# Minibinder design against the radical SAM domain of RlmN 1

The target is the radical SAM core domain of RlmN 1, a probable dual-specificity RNA methyltransferase from Protochlamydia amoebophila.

Target sequence: MQAGGTLCISSQIGCQMGCAFCETGRMGLLRNLTTQEILSQLFIAKFRLHFSVRNIVFMGMGEPFDNYDTVMHAFRILTDSHGFGLGNNRITISTSGCLEGIYRLLQETTPLPNLAVSLNAPNDELRNKLMPINKKYPLKELYQAIYDFCKQTSKQVLIAYVLIKEQNDSIEHAKQLTNFLSGLNVKINLIPYNPQSRDRFQSPEQSTLENFTSYLREKGFYTLLR

The starting design is a 90-residue minibinder: MSLVERAVKKIEERLGIKVSKLFFSVFFNTETDDLSEEEKEEAVDKGLDEAIDAVEKKRKKNGKKHKGKDNEDLFEAMKELVEFIEKMKQ

This is the structural model for those sequences.
């Protein structure tokens, strides 16, 4: 199968977000990528590795909204009809919940990329522990930003949730998650944690993954388990 | 006229397509970053001519009654140019 695929690209070397479960977060921020370095990832994939690029996701290293101007400059080049010509609906920007970036995006002229949000916890206490950005942008404010984005753009936002054994994978957490997401135009991408060497975190058992997934689906959420 | 502007003009005139100067500039600078000015000139003067020749040959061989997308011809020329540049480095 040689159909076009999704290219995952980085926006920074390192990341300031400090997520407890992310290897990038352990590095800290080294620097922002330039527009040329961001696009070089595309040029290498397309012209040297012969990858058929049909979708681009900013889900590699870094927080894209911490490198906002550069990422948006690259986005405009990627969507230029006389250049790469990728449709705006083929490009996704993923954020850990940088609210200023989300609202800044809503101030851009059309067209806009798709938005994904790395949520990873269903309540502030747990999210503060797993994702320090939550201390700056708590869930109530994140909810409002997602709502405003969905309403203003008519786009569906992708919610990413990394399931980590005995941290965020209980049925009570699933219940809290569905309560939090109530009223939002979202779909949910559940991702089993992939342990690193000497990792303090583990992947949940398969039955836990399936039960969590089933609960979300029973509550009416379109949910994919990766 | 800059080397990039000359390259874009050559593509537009010979292939009859519009080319984003900004997109091509980032591509060209990326692919030629480690080349001397003489090598960059050769990439535009010889390499791009060969790349465009290859695209034109492919157009005739395909005999299409409907035009392909302008971007596909641009991408094919860019691919051929990258191959030329890599041979220069060997």
């Amino acid at each position: 199968m040689q159909a076009g695929g999704t290219l995952c690209i980085s926006s920074q070397i390192g990341c300031q977000m400090g997520c407890a479960f992310c290897e990038t977060g352990r590095m800290g921020l080294l620097r922002n990528l330039t527009t040329q370095e961001i696009l070089s990832q595309l040029f290498i994939a397309k012209f040297r590795l012969h990858f058929s690029v049909r979708n681009i996701v900013f889900m590699g290293m870094g927080e894209p909204f911490d490198n906002y101007d550069t990422v948006m400059h690259a986005f405009r080049i990627l969507t230029d009809s006389h250049g790469f010509g990728l449709g705006n609906n083929r490009i996704t920007i993923s954020t850990s919940g940088c609210l200023e970036g989300i609202y800044r995006l809503l101030q851009e002229t059309t067209p806009l990329p798709n938005l994904a949000v790395s949520l990873n916890a269903p309540n502030d206490e747990l999210r503060n522990k797993l994702m320090p950005i939550n201390k700056k942008y708590p869930l109530k404010e994140l909810y409002q930003a997602i709502y405003d984005f969905c309403k203003q753009t008519s786009k569906q936002v992708l919610i990413a949730y990394v399931l980590i054994k005995e941290q965020n994978d209980s049925i009570e957490h699933a219940k809290q998650l569905t309560n939090f997401l109530s009223g939002l135009n979202v779909k949910i991408n559940l991702i089993p944690y992939n342990p690193q060497s000497r990792d303090r975190f583990q992947s949940p058992e398969q039955s836990t993954l399936e039960n969590f997934t089933s609960y979300l689906r029973e509550k009416g959420f379109y949910t994919l388990l990766r | 006229m800059s080397l990039v502007e000359r390259a874009v003009k050559k593509i537009e005139e010979r292939l009859g397509i519009k080319v984003s100067k900004l997109f091509f500039s980032v591509f060209f600078n990326t692919e030629t970053d480690d080349l001397s000015e003489e090598e960059k000139e050769e990439a535009v003067d010889k390499g791009l001519d060969e790349a465009i020749d290859a695209v034109e040959k492919k157009r005739k061989k395909n005999g299409k009654k409907h035009k392909g997308k302008d971007n596909e011809d641009l991408f094919e020329a860019m691919k051929e140019l990258v191959e030329f540049i890599e041979k220069m480095k060997q």

The target's site includes a helical stretch from Thr35 to Arg48, the helical residues His73 and Ile77, and loops holding His50 and Asp80 to Gly85. The binder meets it with helix 2, helix 4 and two loop segments. All structures and binding effects here come from computed models of the complex, not from measurement. Each mutant is made from, and compared with, the current lead, which is at first the starting design. Replacements always refer to the binder.

1. K18S/N29I is predicted to diminish binding severely. In the current lead, loop residue Lys18 rests against target His82, while Asn29 in helix 2 only grazes target Gln36. The mutant yields no reliable complex, so its contacts are unknown. Serine may be too short to reach the histidine, but the two effects cannot be separated here.

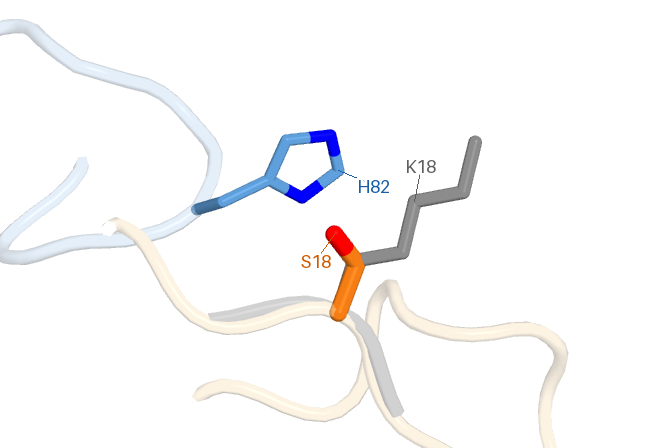
K18S and target His82, with the mutant laid onto the earlier pose; the old side chain is gray, the new one orange and the target blue. In every panel, a dashed line is a polar contact in that particular model; only those that persist from model to model count as bonds in the text.

2. F75H is expected to leave affinity about the same. Phe75 in helix 4 lies against target Lys46, Phe47 and Phe84. Histidine keeps these partners and adds a hydrogen bond to the backbone of target Gly83. That bond may offset the cost of burying a more polar ring. Phe75 stays.

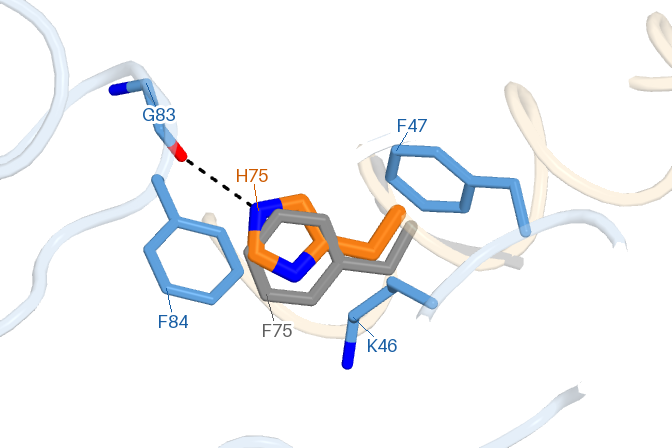
F75H with target Lys46, Phe47, Gly83 and Phe84.

3. T30I/V82W is expected to reduce affinity sharply. Thr30 in helix 2 hydrogen-bonds to target Gln36 and touches Ser40 and Phe43; isoleucine keeps these neighbours but has no hydroxyl for the bond. In helix 4, Trp82 reaches target Phe47 as well as Arg48, which valine already touches, and binder Leu22 gains target His73. The lost bond or the bulky indole could outweigh this extra packing, and the pair is dropped.

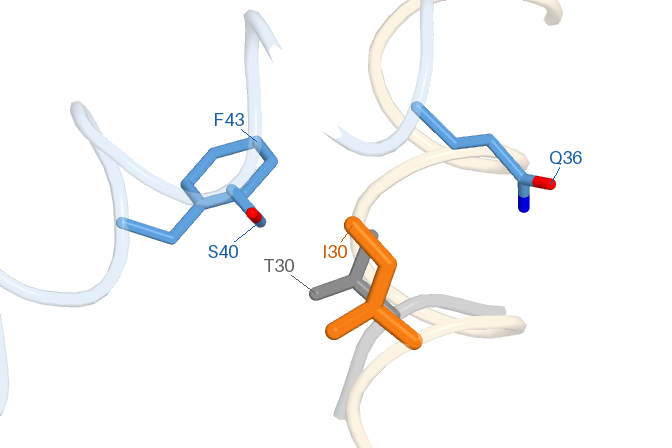
T30I with target Gln36, Ser40 and Phe43.

4. K18I alone is predicted to diminish binding greatly. No dependable pose emerges to show what becomes of the contact with target His82. As both serine and isoleucine appear in unfavorable mutants, this loop position may need lysine's long, flexible chain or its charge. Lys18 is retained.

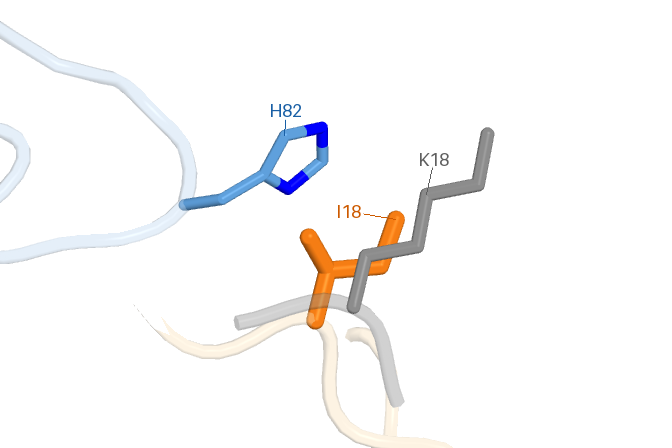
K18I and target His82, with the mutant laid onto the earlier pose.

5. V26H is predicted to boost binding. Val26 in helix 2 sits against target Gln36, Leu39 and Phe43, and histidine holds all three while extending to Thr35. The larger side chain probably fills space that valine leaves open. This mutant becomes the current lead.

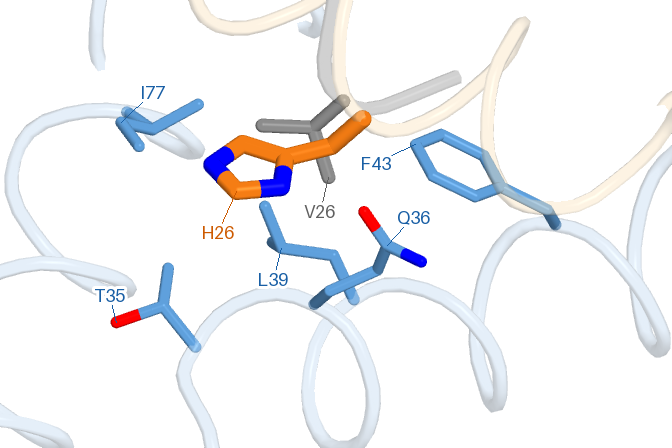
V26H with target Thr35, Gln36, Leu39, Phe43 and Ile77.

6. With L22K/M78W, affinity is expected to fall steeply. Leu22 in helix 2 makes a hydrophobic contact with target Ile77, and Met78 in helix 4 makes one with target Phe47. The mutant cannot be placed on the target with confidence. A charge beside the isoleucine or a rigid ring in place of flexible methionine could be responsible, and neither is kept.

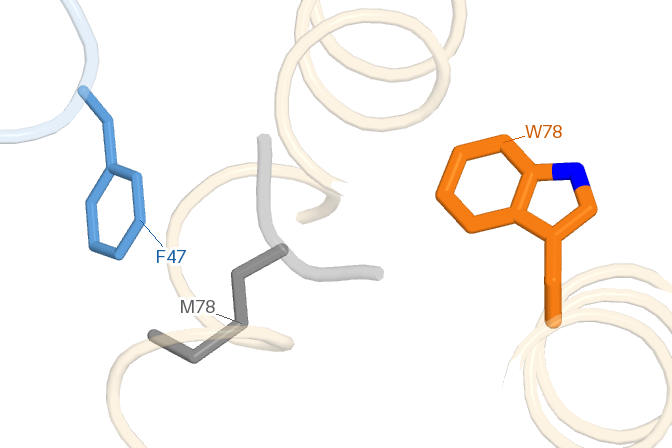
M78W and target Phe47, with the mutant laid onto the earlier pose.

7. N29A makes no appreciable difference to predicted binding. Asparagine and alanine both merely brush target Gln36, so the amide seems to contribute little in this design. The current lead keeps Asn29.

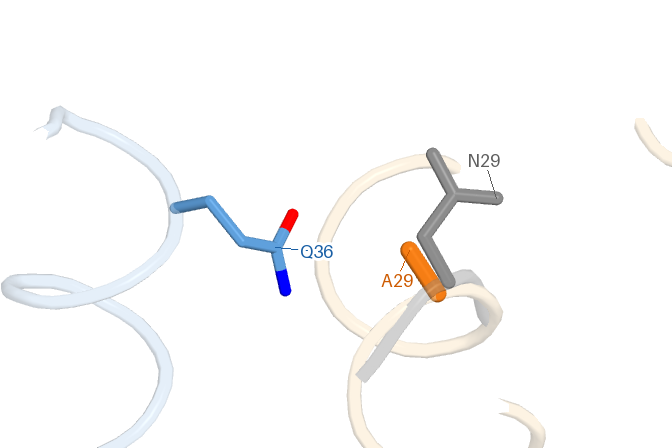
N29A with target Gln36.

8. For K79M, expected affinity holds steady. Lys79 in helix 4 has only a marginal contact with target Phe47, whereas methionine settles against both Phe47 and His50. The added packing may be too peripheral to matter, and it is not carried forward.

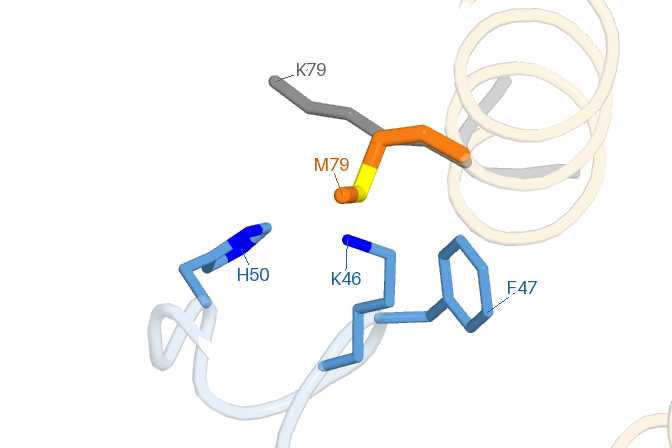
K79M with target Lys46, Phe47 and His50.

9. L22A/E86Y is predicted neither to boost nor to diminish binding. Alanine still touches target Ile77, suggesting that a small nonpolar group suffices at position 22. In helix 4, Tyr86 gives up the glutamate's salt bridge to target Arg48 and finds no stable partner. Binder Lys89 also ceases to crowd that arginine with its positive charge, which may compensate. The current lead is unchanged.

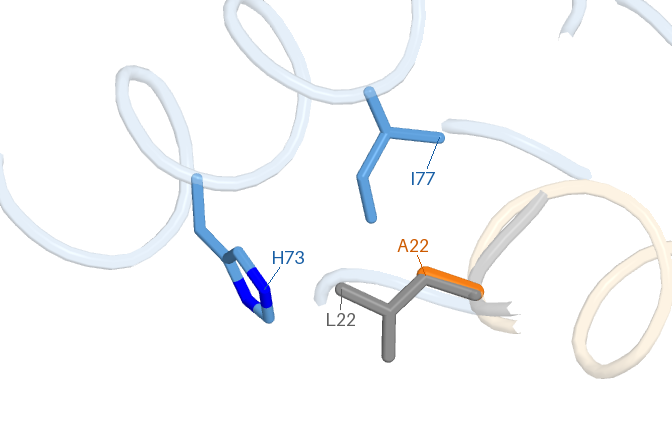
L22A with target His73 and Ile77.

10. A large drop in affinity is expected for S20H/L22R. Loop residue Ser20 leans on target His82, and their backbones share a hydrogen bond; Leu22 covers target Ile77. The mutant has no trustworthy pose and is discarded. As in mutant 6, a positive charge arrives beside the hydrophobic isoleucine, a plausible cause, though again not the only change.

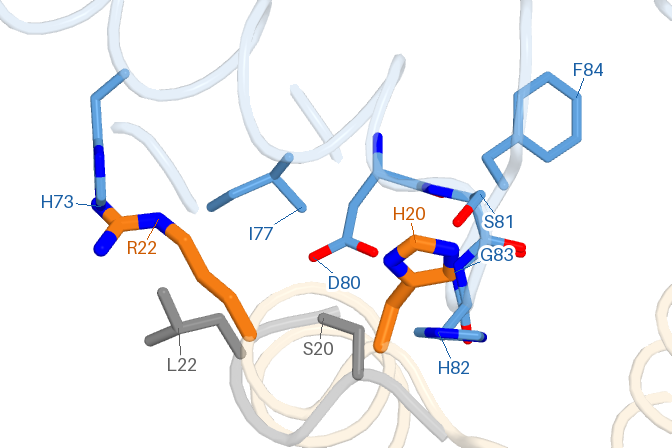
S20H/L22R and target His73, Ile77 and Asp80 to Phe84, with the mutant laid onto the earlier pose.

11. V19L is predicted to diminish binding drastically. Val19 lies in the loop before helix 2 and hardly meets target His82, and the mutant gives no credible complex. The contacts do not explain so large an effect. Val19 remains.

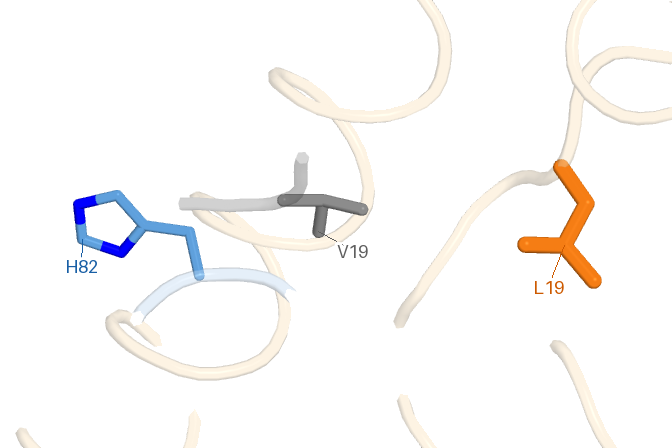
V19L and target His82, with the mutant laid onto the earlier pose.

12. H26L/E31F is expected to enhance affinity. Leu26 lets go of target Thr35, keeps Gln36, Leu39 and Phe43, and gains a backbone hydrogen bond with Gln36. Also in helix 2, Phe31 trades the glutamate's salt bridge to target Arg48 for packing against Phe43, Phe47 and Arg48. Binder Thr30 now reaches target Ile44 and binder Val82 reaches target Phe47, while binder Asn71 loses a hydrogen bond to the target's Ser81 backbone. Fuller hydrophobic coverage probably explains the gain, though neither replacement can be credited alone. Both enter the current lead.

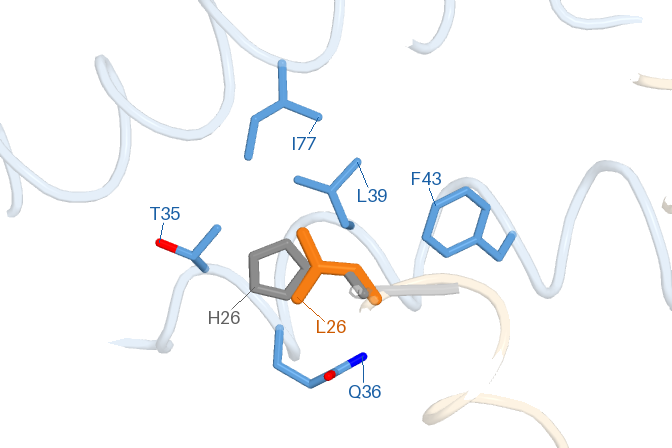
H26L with target Thr35, Gln36, Leu39, Phe43 and Ile77.

13. S20H by itself leaves predicted binding essentially unchanged. Histidine preserves serine's packing and backbone hydrogen bond with target His82 and adds contact with Asp80, while binder Asn71 regains its bond to target Ser81. A bond between backbones needs no particular side chain, which may explain the tolerance. This points toward L22R as the trouble in mutant 10, although that mutant comes from an earlier lead. Ser20 is kept.

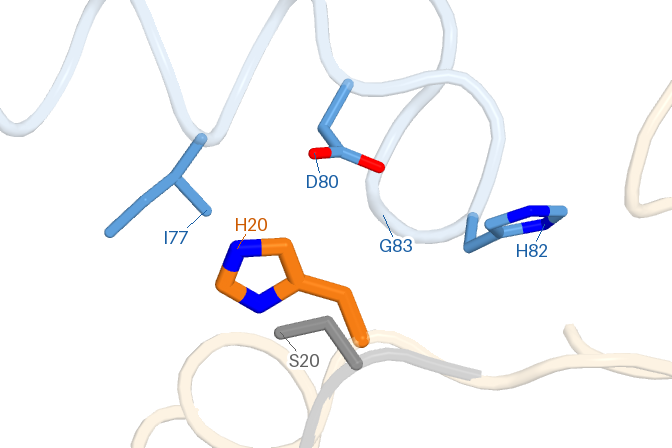
S20H with target Ile77, Asp80, His82 and Gly83.

14. F75I/K79L is expected to have little effect on affinity. Ile75 holds target Phe47 and Phe84 but loses Lys46. Lys79, which in this lead touches target Phe47 and His50, becomes a leucine touching only Phe47, and binder Asn71 gains a hydrogen bond to the target's Phe84 backbone. Position 75 apparently does not require a ring. Neither replacement is adopted.

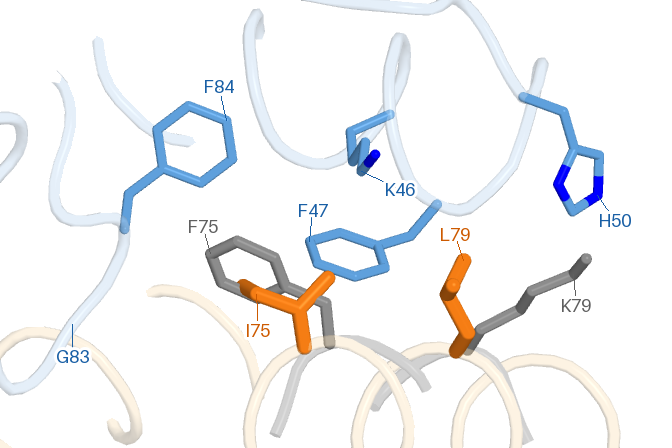
F75I/K79L with target Lys46, Phe47, His50, Gly83 and Phe84.

15. Predicted binding stays level with V19S/N71G. Ser19 skims target His82 just as valine does. Loop residue Asn71 lightly touches target Ser81, Phe84 and Gly85, and glycine makes no lasting contact. Asn71's hydrogen bonds come and go between mutants, consistent with a minor role. The current lead stands.

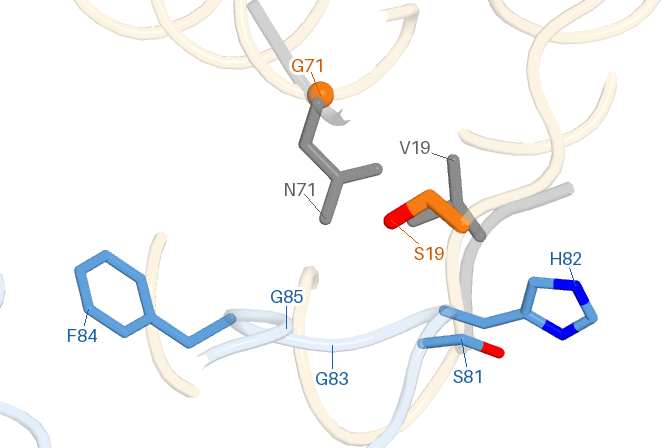
V19S/N71G with target Ser81, His82, Gly83, Phe84 and Gly85.

16. F27T is expected to reduce affinity. Threonine in helix 2 still touches target Phe43 and Phe47, but offers much less nonpolar surface than the ring. Its neighbours also change partners: binder Phe23 gains target Phe47 but loses Ile77, and binder Leu26 loses target Leu39. Binder Asn71 again bonds to the target's Ser81 backbone. Phe27 probably both covers the aromatic pair and helps seat the helix, and it stays.

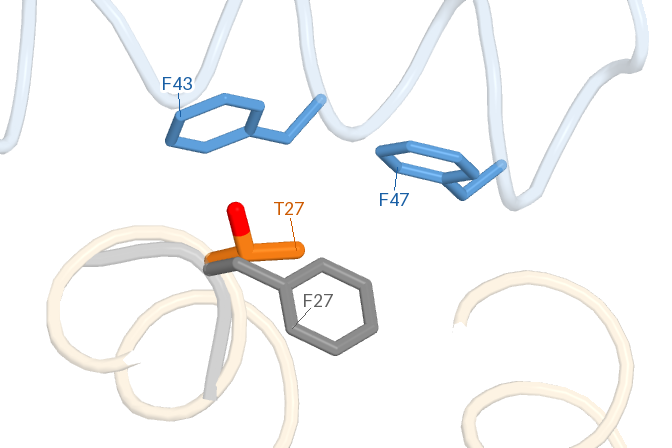
F27T with target Phe43 and Phe47.

17. K79M/K89L is predicted to bind about as well as the current lead. Methionine reproduces lysine's contacts with target Phe47 and His50. Leu89 in helix 4 removes the positive charge near target Arg48 and makes no steady contact, suggesting that the repulsion costs little. Both lysines remain.

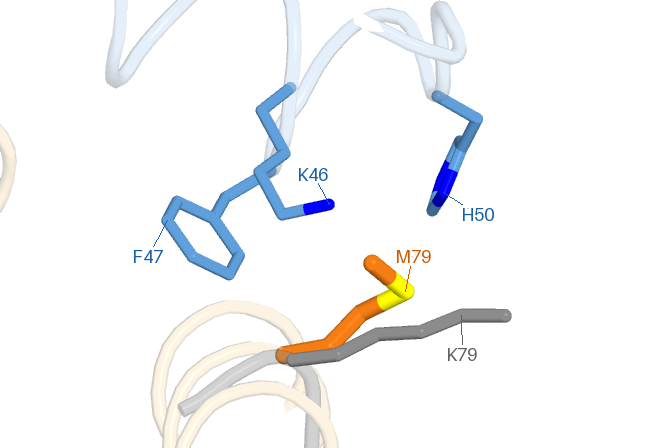
K79M with target Lys46, Phe47 and His50.

18. V19I brings no real change in expected affinity and is not kept. Like valine, isoleucine only brushes target His82. Serine and isoleucine are thus tolerated in this lead while leucine is not in an earlier one, a pattern that neither size nor contacts explain.

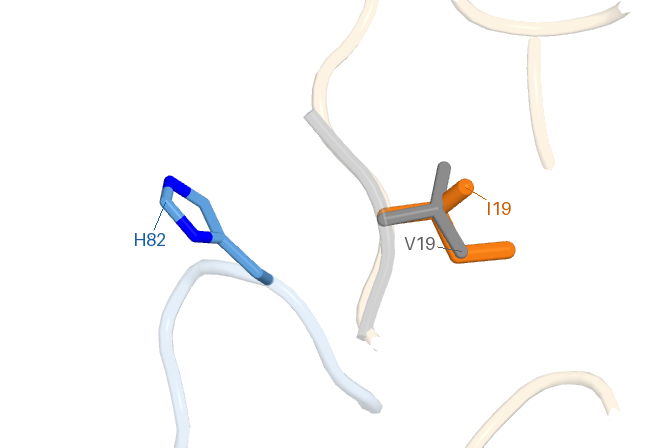
V19I with target His82.

The best design overall is mutant 12, which differs from the start by V26L/E31F. Its modelled interface is confident, and it is predicted to bind far better than the starting design.

Final sequence: MSLVERAVKKIEERLGIKVSKLFFSLFFNTFTDDLSEEEKEEAVDKGLDEAIDAVEKKRKKNGKKHKGKDNEDLFEAMKELVEFIEKMKQ

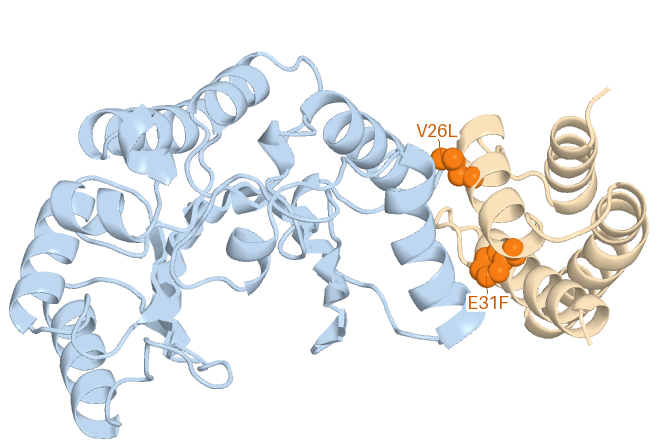
The final complex, with the target pale blue, the binder pale orange and the side chains that differ from the start as orange spheres.

The predictions favor a binder that covers target Phe43 and Phe47 with large hydrophobic side chains. Binder Phe23, Phe27 and Phe31 supply these from helix 2, supported by Phe75, Met78 and Val82 in helix 4; position 75 also accepts histidine or isoleucine. Position 26 favors something larger than valine against target Gln36, Leu39 and Phe43, and the best design pairs leucine there with Phe31. Position 22 suits a nonpolar residue facing target Ile77. At the polar edges, the models favor keeping binder Lys18 and the backbone bond of position 20 at target His82, and probably Thr30, which hydrogen-bonds to target Gln36 and Ser40.

The changes to avoid are shrinking Phe27, replacing Lys18 with isoleucine and putting leucine at position 19. Positive charge at 22, tryptophan at 78 or 82, serine at 18 and isoleucine at 29 or 30 are also suspect, though each is tested only in a pair. The other replacements tried at binder positions 29, 71, 79, 86 and 89 make little predicted difference, and salt bridges to target Arg48 appear less important than covering the aromatic surface beside it.